User: The target is a cupin domain-containing protein from a Chloroflexota bacterium: MEIRRFGPGQRRPDRGSGATGVESALLHAGTTAHITEITLSERAALGPLRSPNDALLIVIEGGGWLALADERQRVASGEAIALPAAVERLLATDGVPLRAILVEFSSPRVLE

The starting antibody Fv is: VH: EVTLKESGPALVKPTQTLTLTCTFSGFSLSTPYVTVGWIRQPPGKALEWLANIYGNDKKYYNPSLKNRLTISKDTSKNQVVLTMTNMDPVDTATYYCARSQGGRFDVWGQGTMVTVSS VL: DIQMTQSPSSLSASVGDRVTITCLASEDITVFLAWYQQKPGKAPKLLIYAANFLQSGVPSRFSGSGSGTDYTLTISSLQPEDFATYYCQQTLSYPLTFGGGTKVEIK

Predicted structure:
Amino acid sequence: MEIRRFGPGQRRPDRGSGATGVESALLHAGTTAHITEITLSERAALGPLRSPNDALLIVIEGGGWLALADERQRVASGEAIALPAAVERLLATDGVPLRAILVEFSSPRVLE
Amino acid sequence: EVTLKESGPALVKPTQTLTLTCTFSGFSLSTPYVTVGWIRQPPGKALEWLANIYGNDKKYYNPSLKNRLTISKDTSKNQVVLTMTNMDPVDTATYYCARSQGGRFDVWGQGTMVTVSS
Amino acid sequence: DIQMTQSPSSLSASVGDRVTITCLASEDITVFLAWYQQKPGKAPKLLIYAANFLQSGVPSRFSGSGSGTDYTLTISSLQPEDFATYYCQQTLSYPLTFGGGTKVEIK
């Protein structure tokens, strides 16, 4: 049994996307899915960015704006949003911090 | 390489209907992610957004002009068409078509000047 | 509708100067803001999107900052080719709206 801690004190600045006010903590890294906890401070943005993988964004606290390509929608706790592969994503807060779980799926590799 | 080019009349009389065609290459409107819009600019004045059309045929219009504007597309010809009714001298402007991504216009046509006068 | 107010409407500057242009939104637009450069007789050119992301091919002397309602375009060291009119645009919601423009002139 492997137990991973997350939440306050376990998060690290997410510098890979150039995001200020964004922290993350690894929850799971497997062959089929990569799962992270993500937090945005009150006035932060994650993206714009593209991923080769489909993902599911699960908002557990707070809310903000989610942009997928030209589409804009507000998102809040208790919502899960499918993020299609190769579509530009932007998640941003406008006064309330946001905490979410991001599940990024890997396609099963076909061995040739 | 992505390009867009506007075509239509340079001179229109008051009350007539303006029809502008945007012909583009390097991308396709057959995909749901592609958006093309129209923006105008009167001489010496600011830019004004007119309309956007999505690859799935969803359309948005500037509400100040919505009763005068119609936007459509022909995916097989790589064209977007803007029709604007009841032209007035105040509608004299350069009209641009542009590709939109994320609400921003990342590639623009060269623009076409339309003068509305007797 | 979200109104965009640019200031100043014009400015004069010398090559090498640091230039700052301000854009105010009538509502919180989070970070959904783009900046354009336009030279006389030419179409606008996208410089910055999402408030601070530089469009491919744009020189690094251009930068954007801000969030909420207050946004800034900065040119760190003005070059001769930067004398143009600059426009901001909110990208959050329809109708899409532009600022009134800021003309940057040689002095």

Where does it sit?

Expert: The heavy chain (HC) meets target loop residues Asp70, Val87 and Glu88. The light chain (LC) covers strand residues Trp65, Ala67, Arg72 and Leu90, plus Pro48 in a loop. All structures and binding effects here are computed, not measured. Numbering is sequential along each chain, and residues without HC or LC belong to the target.

User: How do HC p.Gly102Asn and LC p.Leu92Phe affect the thermodynamic favourability of binding?

Expert: The glycine backbone hydrogen-bonds to Asp70 and Arg72, and the leucine rests against Trp65. Predicted favourability drops sharply. No reliable pose emerges, and either mutation could be responsible.

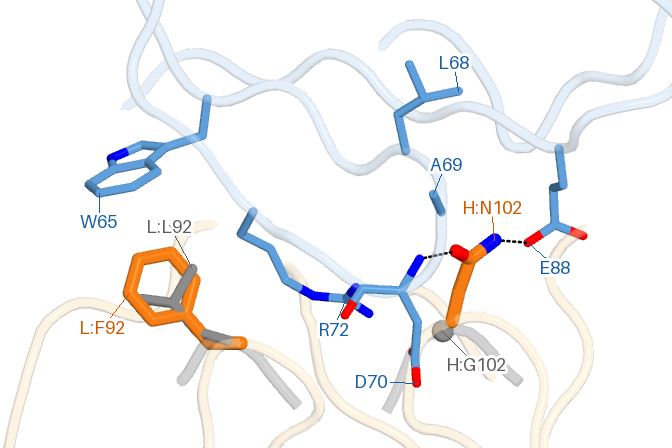
HC p.Gly102Asn and LC p.Leu92Phe near Trp65, Asp70 and Arg72, with old side chains gray, new ones orange and target residues blue. In every panel, a dashed line is a polar contact in that particular model; the text counts only contacts that most of the models share.

User: Are LC p.Tyr49Asn and LC p.Leu92Tyr predicted to make it a weaker binder?

Expert: The original framework tyrosine contacts Pro48, and the leucine Trp65. Yes, predicted binding is weaker. The new contacts are uncertain, but losing a ring against proline may contribute.

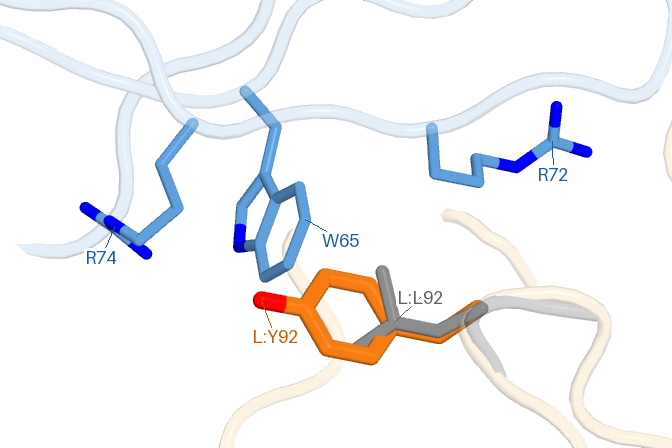
LC p.Leu92Tyr overlaid on the starting pose, near Trp65, Arg72 and Arg74.

User: Are HC p.Tyr33Asn and HC p.Gly103Ser expected to strengthen binding?

Expert: The tyrosine touches Val87, and the glycine backbone hydrogen-bonds to Asp70. Yes, modelled binding strengthens, and this becomes the working design. Asparagine lies against Ala69, while serine keeps the backbone bond. Serine may steady the loop, though this pair cannot separate the two effects.

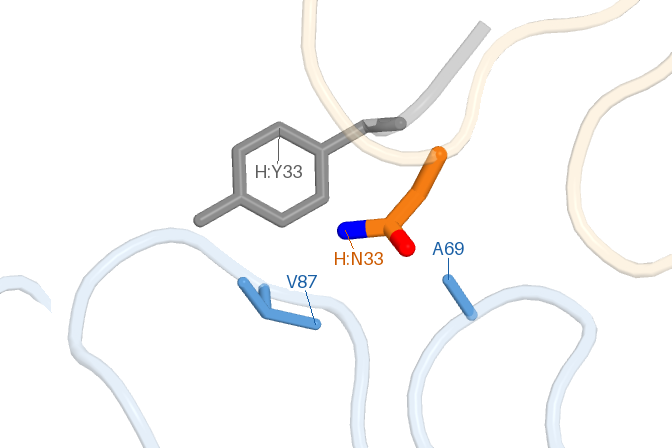
HC p.Tyr33Asn beside Ala69 and Val87.

User: Is poorer binding expected with LC p.Phe53Asp and LC p.Leu92Val?

Expert: The phenylalanine covers Gly47 and Pro48, and the leucine now meets Trp65 and Arg72. Yes, much weaker binding is predicted. The placement is unresolved; both mutations plausibly sacrifice nonpolar packing.

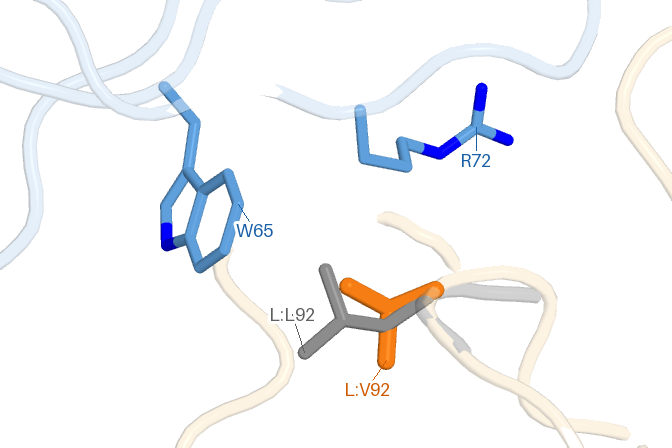
LC p.Leu92Val overlaid on the earlier pose, near Trp65 and Arg72.

User: Would HC p.Gln101Asp with LC p.Phe53Tyr compromise the antibody's modelled hold?

Expert: The glutamine grazes Arg50 and Asp70, while the phenylalanine covers Gly47 and Pro48. Yes, the predicted hold suffers badly, with no dependable pose. Aspartate might repel Asp70, or the added hydroxyl might suit the nonpolar patch poorly.

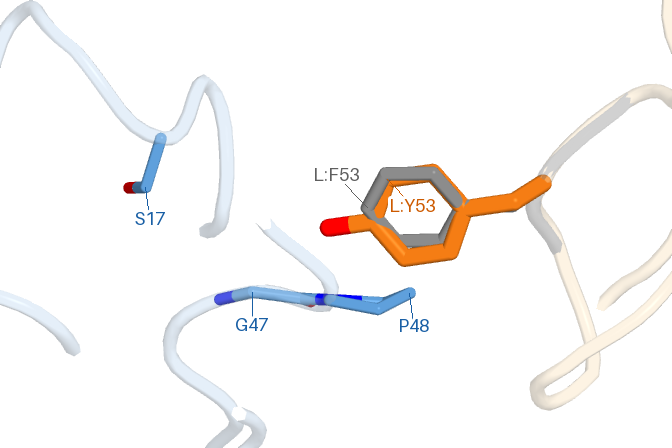
LC p.Phe53Tyr overlaid on the earlier pose, near Ser17, Gly47 and Pro48.

User: What does HC p.Gly102Asp alone do to the favourability of binding?

Expert: This glycine bonds to Asp70 and Arg72 through its backbone. Computed favourability falls steeply. Without a trustworthy pose, crowding and repulsion from Asp70 and Glu88 remain plausible guesses.

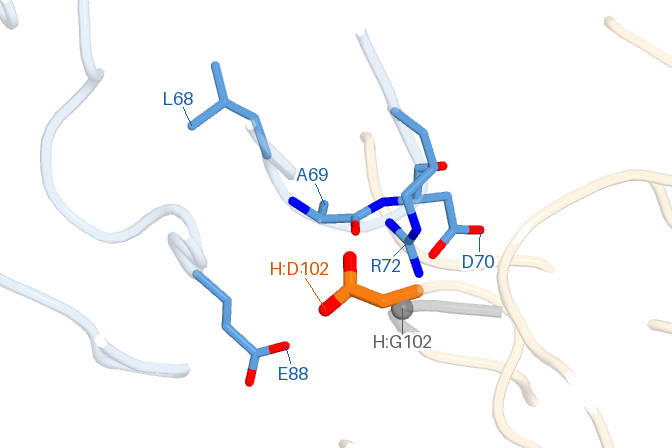
HC p.Gly102Asp overlaid on the earlier pose, near Asp70, Arg72 and Glu88.

User: Are HC p.Gly102Ala and HC p.Ser103Asp expected to make a weaker binder?

Expert: Both original backbones bond to Asp70, and the glycine's also to Arg72. Yes, a far weaker one is predicted, with no settled placement. The loop may need glycine's backbone flexibility, or may tolerate an acid near Asp70 poorly.

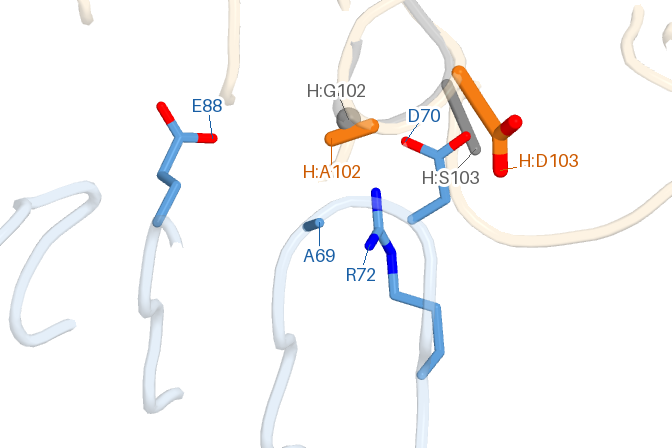
HC p.Gly102Ala and HC p.Ser103Asp overlaid on the earlier pose, near Asp70 and Arg72.

User: Does HC p.Arg104Glu strengthen computed binding?

Expert: The arginine forms a salt bridge with Glu88. No, predicted binding gets much weaker. The new geometry is unclear, but reversing the charge probably turns attraction into repulsion.

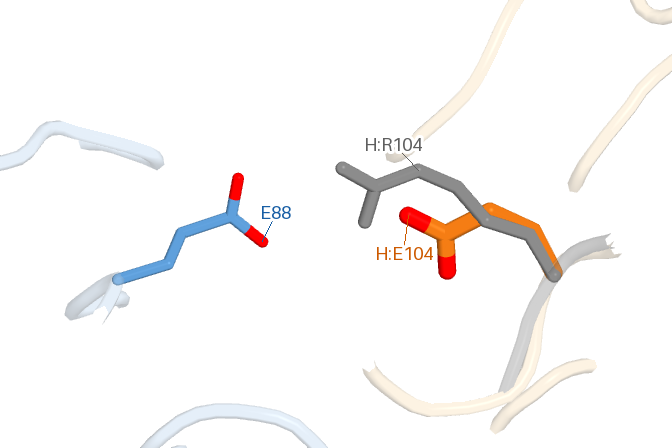
HC p.Arg104Glu overlaid on the earlier pose, beside Glu88.

User: Would one expect HC p.Gly102Leu with HC p.Ser103Asp to bind less well than the working design?

Expert: Both replaced residues make backbone bonds to Asp70, the glycine also to Arg72. Yes, it is predicted to bind less well. Leucine keeps the Arg72 bond and contacts residues including Pro48, Ala67 and Glu88. The aspartate pairs with Arg72, and HC Lys58 with Asp70. However, Asp70 loses its hydrogen bonds to both mutated positions and HC Tyr54, which may outweigh those gains.

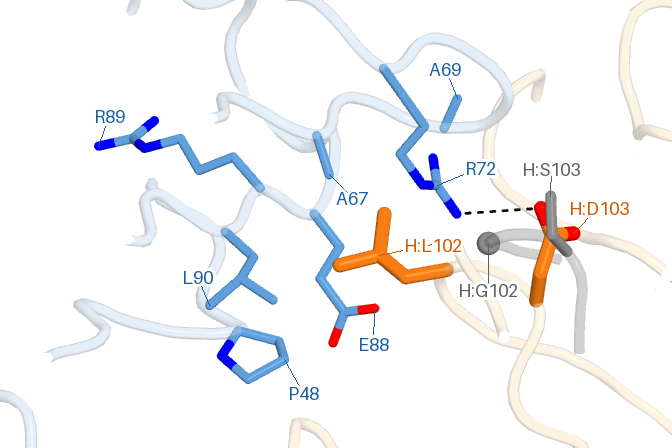
HC p.Gly102Leu and HC p.Ser103Asp among Pro48, Ala67, Arg72 and Glu88.

User: Would HC p.Arg104Val with LC p.Phe53Met loosen the predicted hold?

Expert: The arginine pairs with Glu88, and the phenylalanine lies over Gly47 and Pro48. Yes, the modelled hold loosens greatly. No pose is convincing; losing the salt bridge is a likely cause, though methionine may contribute.

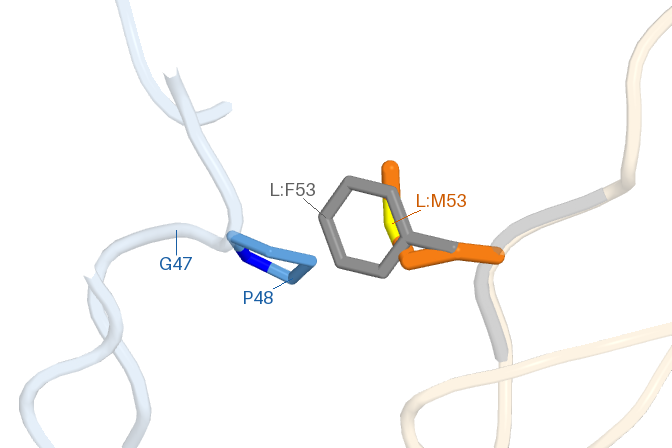
LC p.Phe53Met overlaid on the earlier pose, near Gly47 and Pro48.

User: How does LC p.Tyr94His affect the favourability of binding?

Expert: The tyrosine only brushes Asp70. Predicted favourability goes up, and the mutation joins the working design. Histidine makes no lasting target contact, so the contacts do not explain the gain.

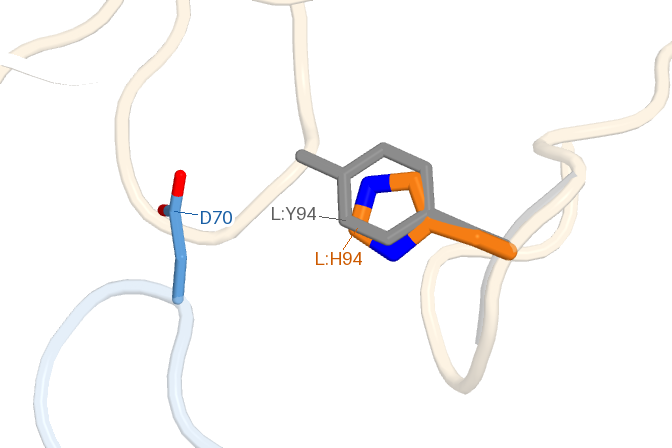
LC p.Tyr94His with Asp70.

User: Are HC p.Ser100Asp and LC p.Leu92Ile predicted to weaken the binder?

Expert: The serine skims Asp70, and the leucine sits against Trp65 and Arg72. Yes, computed binding is far weaker, and the pose is uncertain. An acid may repel Asp70, or isoleucine's different branching may fit poorly.

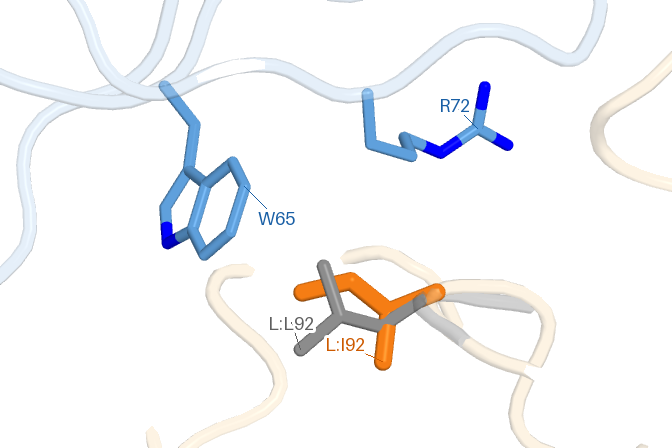
LC p.Leu92Ile overlaid on the earlier pose, near Trp65 and Arg72.

User: Does HC p.Asn33Lys strengthen modelled binding?

Expert: The asparagine currently touches Ala69 and Val87. No, predicted binding stays about the same, so asparagine remains. Lysine keeps both contacts and adds a salt bridge to Glu71, perhaps offset by the cost of shedding water.

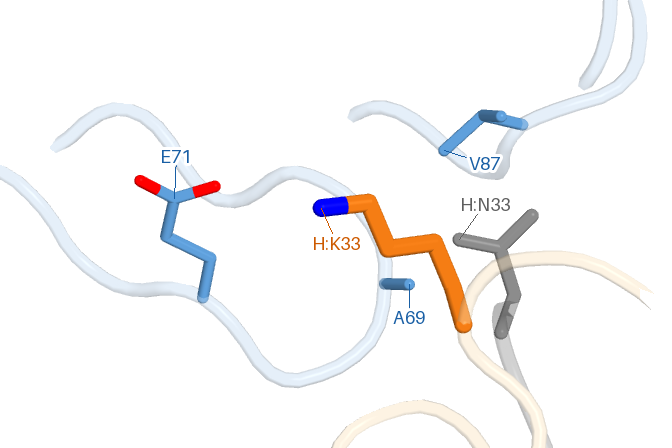
HC p.Asn33Lys near Ala69, Glu71 and Val87.

User: Would poorer binding be expected from LC p.Thr30Tyr?

Expert: The threonine hydrogen-bonds to Trp65 and nestles against it, Ala92 and Asp94. Yes, far weaker binding is predicted. New contacts cannot be assigned, but tyrosine is probably too bulky here.

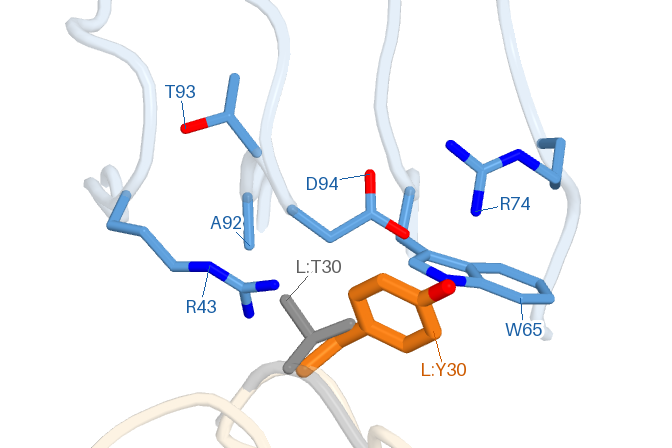
LC p.Thr30Tyr overlaid on the earlier pose, near Trp65, Ala92 and Asp94.

User: Would HC p.Gly55Trp with HC p.Gln101Tyr compromise the modelled hold?

Expert: The glycine has no stable target contact, and the glutamine now hydrogen-bonds to Arg50. A loss is unlikely: the hold is predicted to tighten, and both mutations enter the working design. Tyrosine lies against Arg50, Ala69 and Glu88 and hydrogen-bonds to the Glu88 backbone, while tryptophan finds no steady partner on the target. The added packing may help, but neither mutation is tested alone.

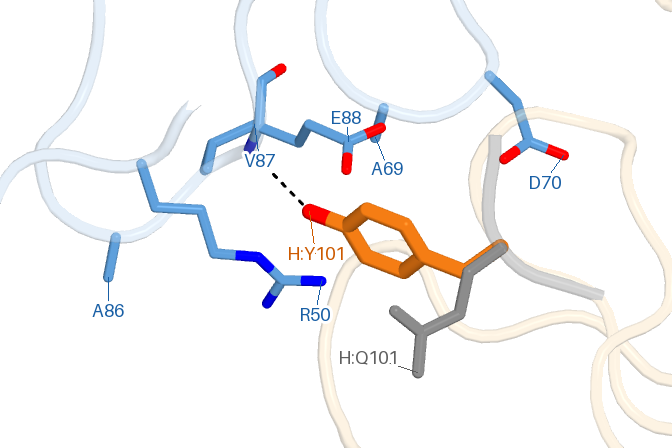
HC p.Gln101Tyr among Arg50, Ala69 and Glu88.

User: How does HC p.Asn33Tyr affect the favourability of binding?

Expert: The asparagine now contacts just Ala69. Predicted favourability is essentially unaffected, so the working design stands. Tyrosine reaches Val87 as well, to no evident benefit. This suggests that HC p.Gly103Ser drives the earlier paired gain, although the background differs.

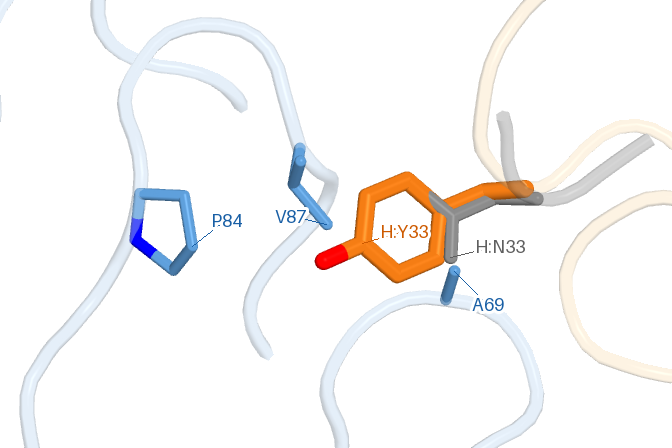
HC p.Asn33Tyr near Ala69, Pro84 and Val87.

User: Which design ranks highest, and what does this target want?

Expert: It carries HC p.Tyr33Asn, HC p.Gly55Trp, HC p.Gln101Tyr, HC p.Gly103Ser and LC p.Tyr94His, and is predicted to bind far better than the start: VH: EVTLKESGPALVKPTQTLTLTCTFSGFSLSTPNVTVGWIRQPPGKALEWLANIYWNDKKYYNPSLKNRLTISKDTSKNQVVLTMTNMDPVDTATYYCARSYGSRFDVWGQGTMVTVSS VL: DIQMTQSPSSLSASVGDRVTITCLASEDITVFLAWYQQKPGKAPKLLIYAANFLQSGVPSRFSGSGSGTDYTLTISSLQPEDFATYYCQQTLSHPLTFGGGTKVEIK

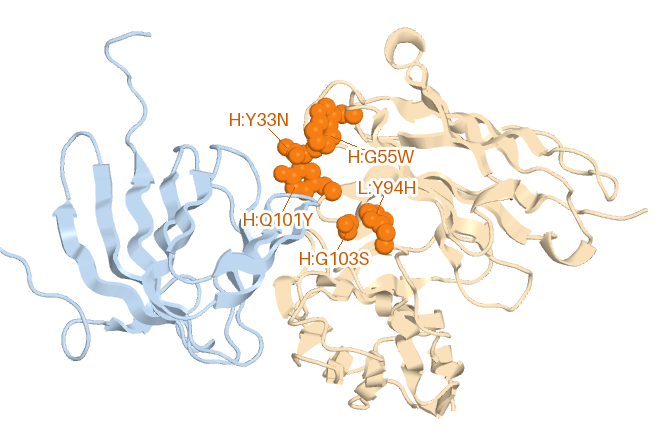
The whole final complex, with the target pale blue, the binder pale orange and side chains that differ from the start as orange spheres.

The predictions favour a third heavy-chain binding loop that presents its backbone to Asp70 and Arg72, through HC Gly102 and HC Ser103. Beside these, they favour positively charged HC Arg104 for Glu88, and aromatic HC Tyr101, assessed only together with HC Trp55. HC position 33 accepts asparagine, lysine or tyrosine.

On the light chain, they favour small, hydrogen-bonding LC Thr30 and nonpolar LC Leu92 at Trp65, the rings of LC Tyr49 and LC Phe53 at Pro48, and LC His94 over tyrosine. Evidence for LC positions 49, 53 and 92 comes only from paired mutations. LC Phe32 covers the strand surface and LC Asp28 pairs with Arg43, though neither is varied.

The predictions argue against replacing HC Gly102, putting a bulky ring at LC position 30, or placing acids at HC positions 100 to 104, which face the acidic Asp70 and Glu88.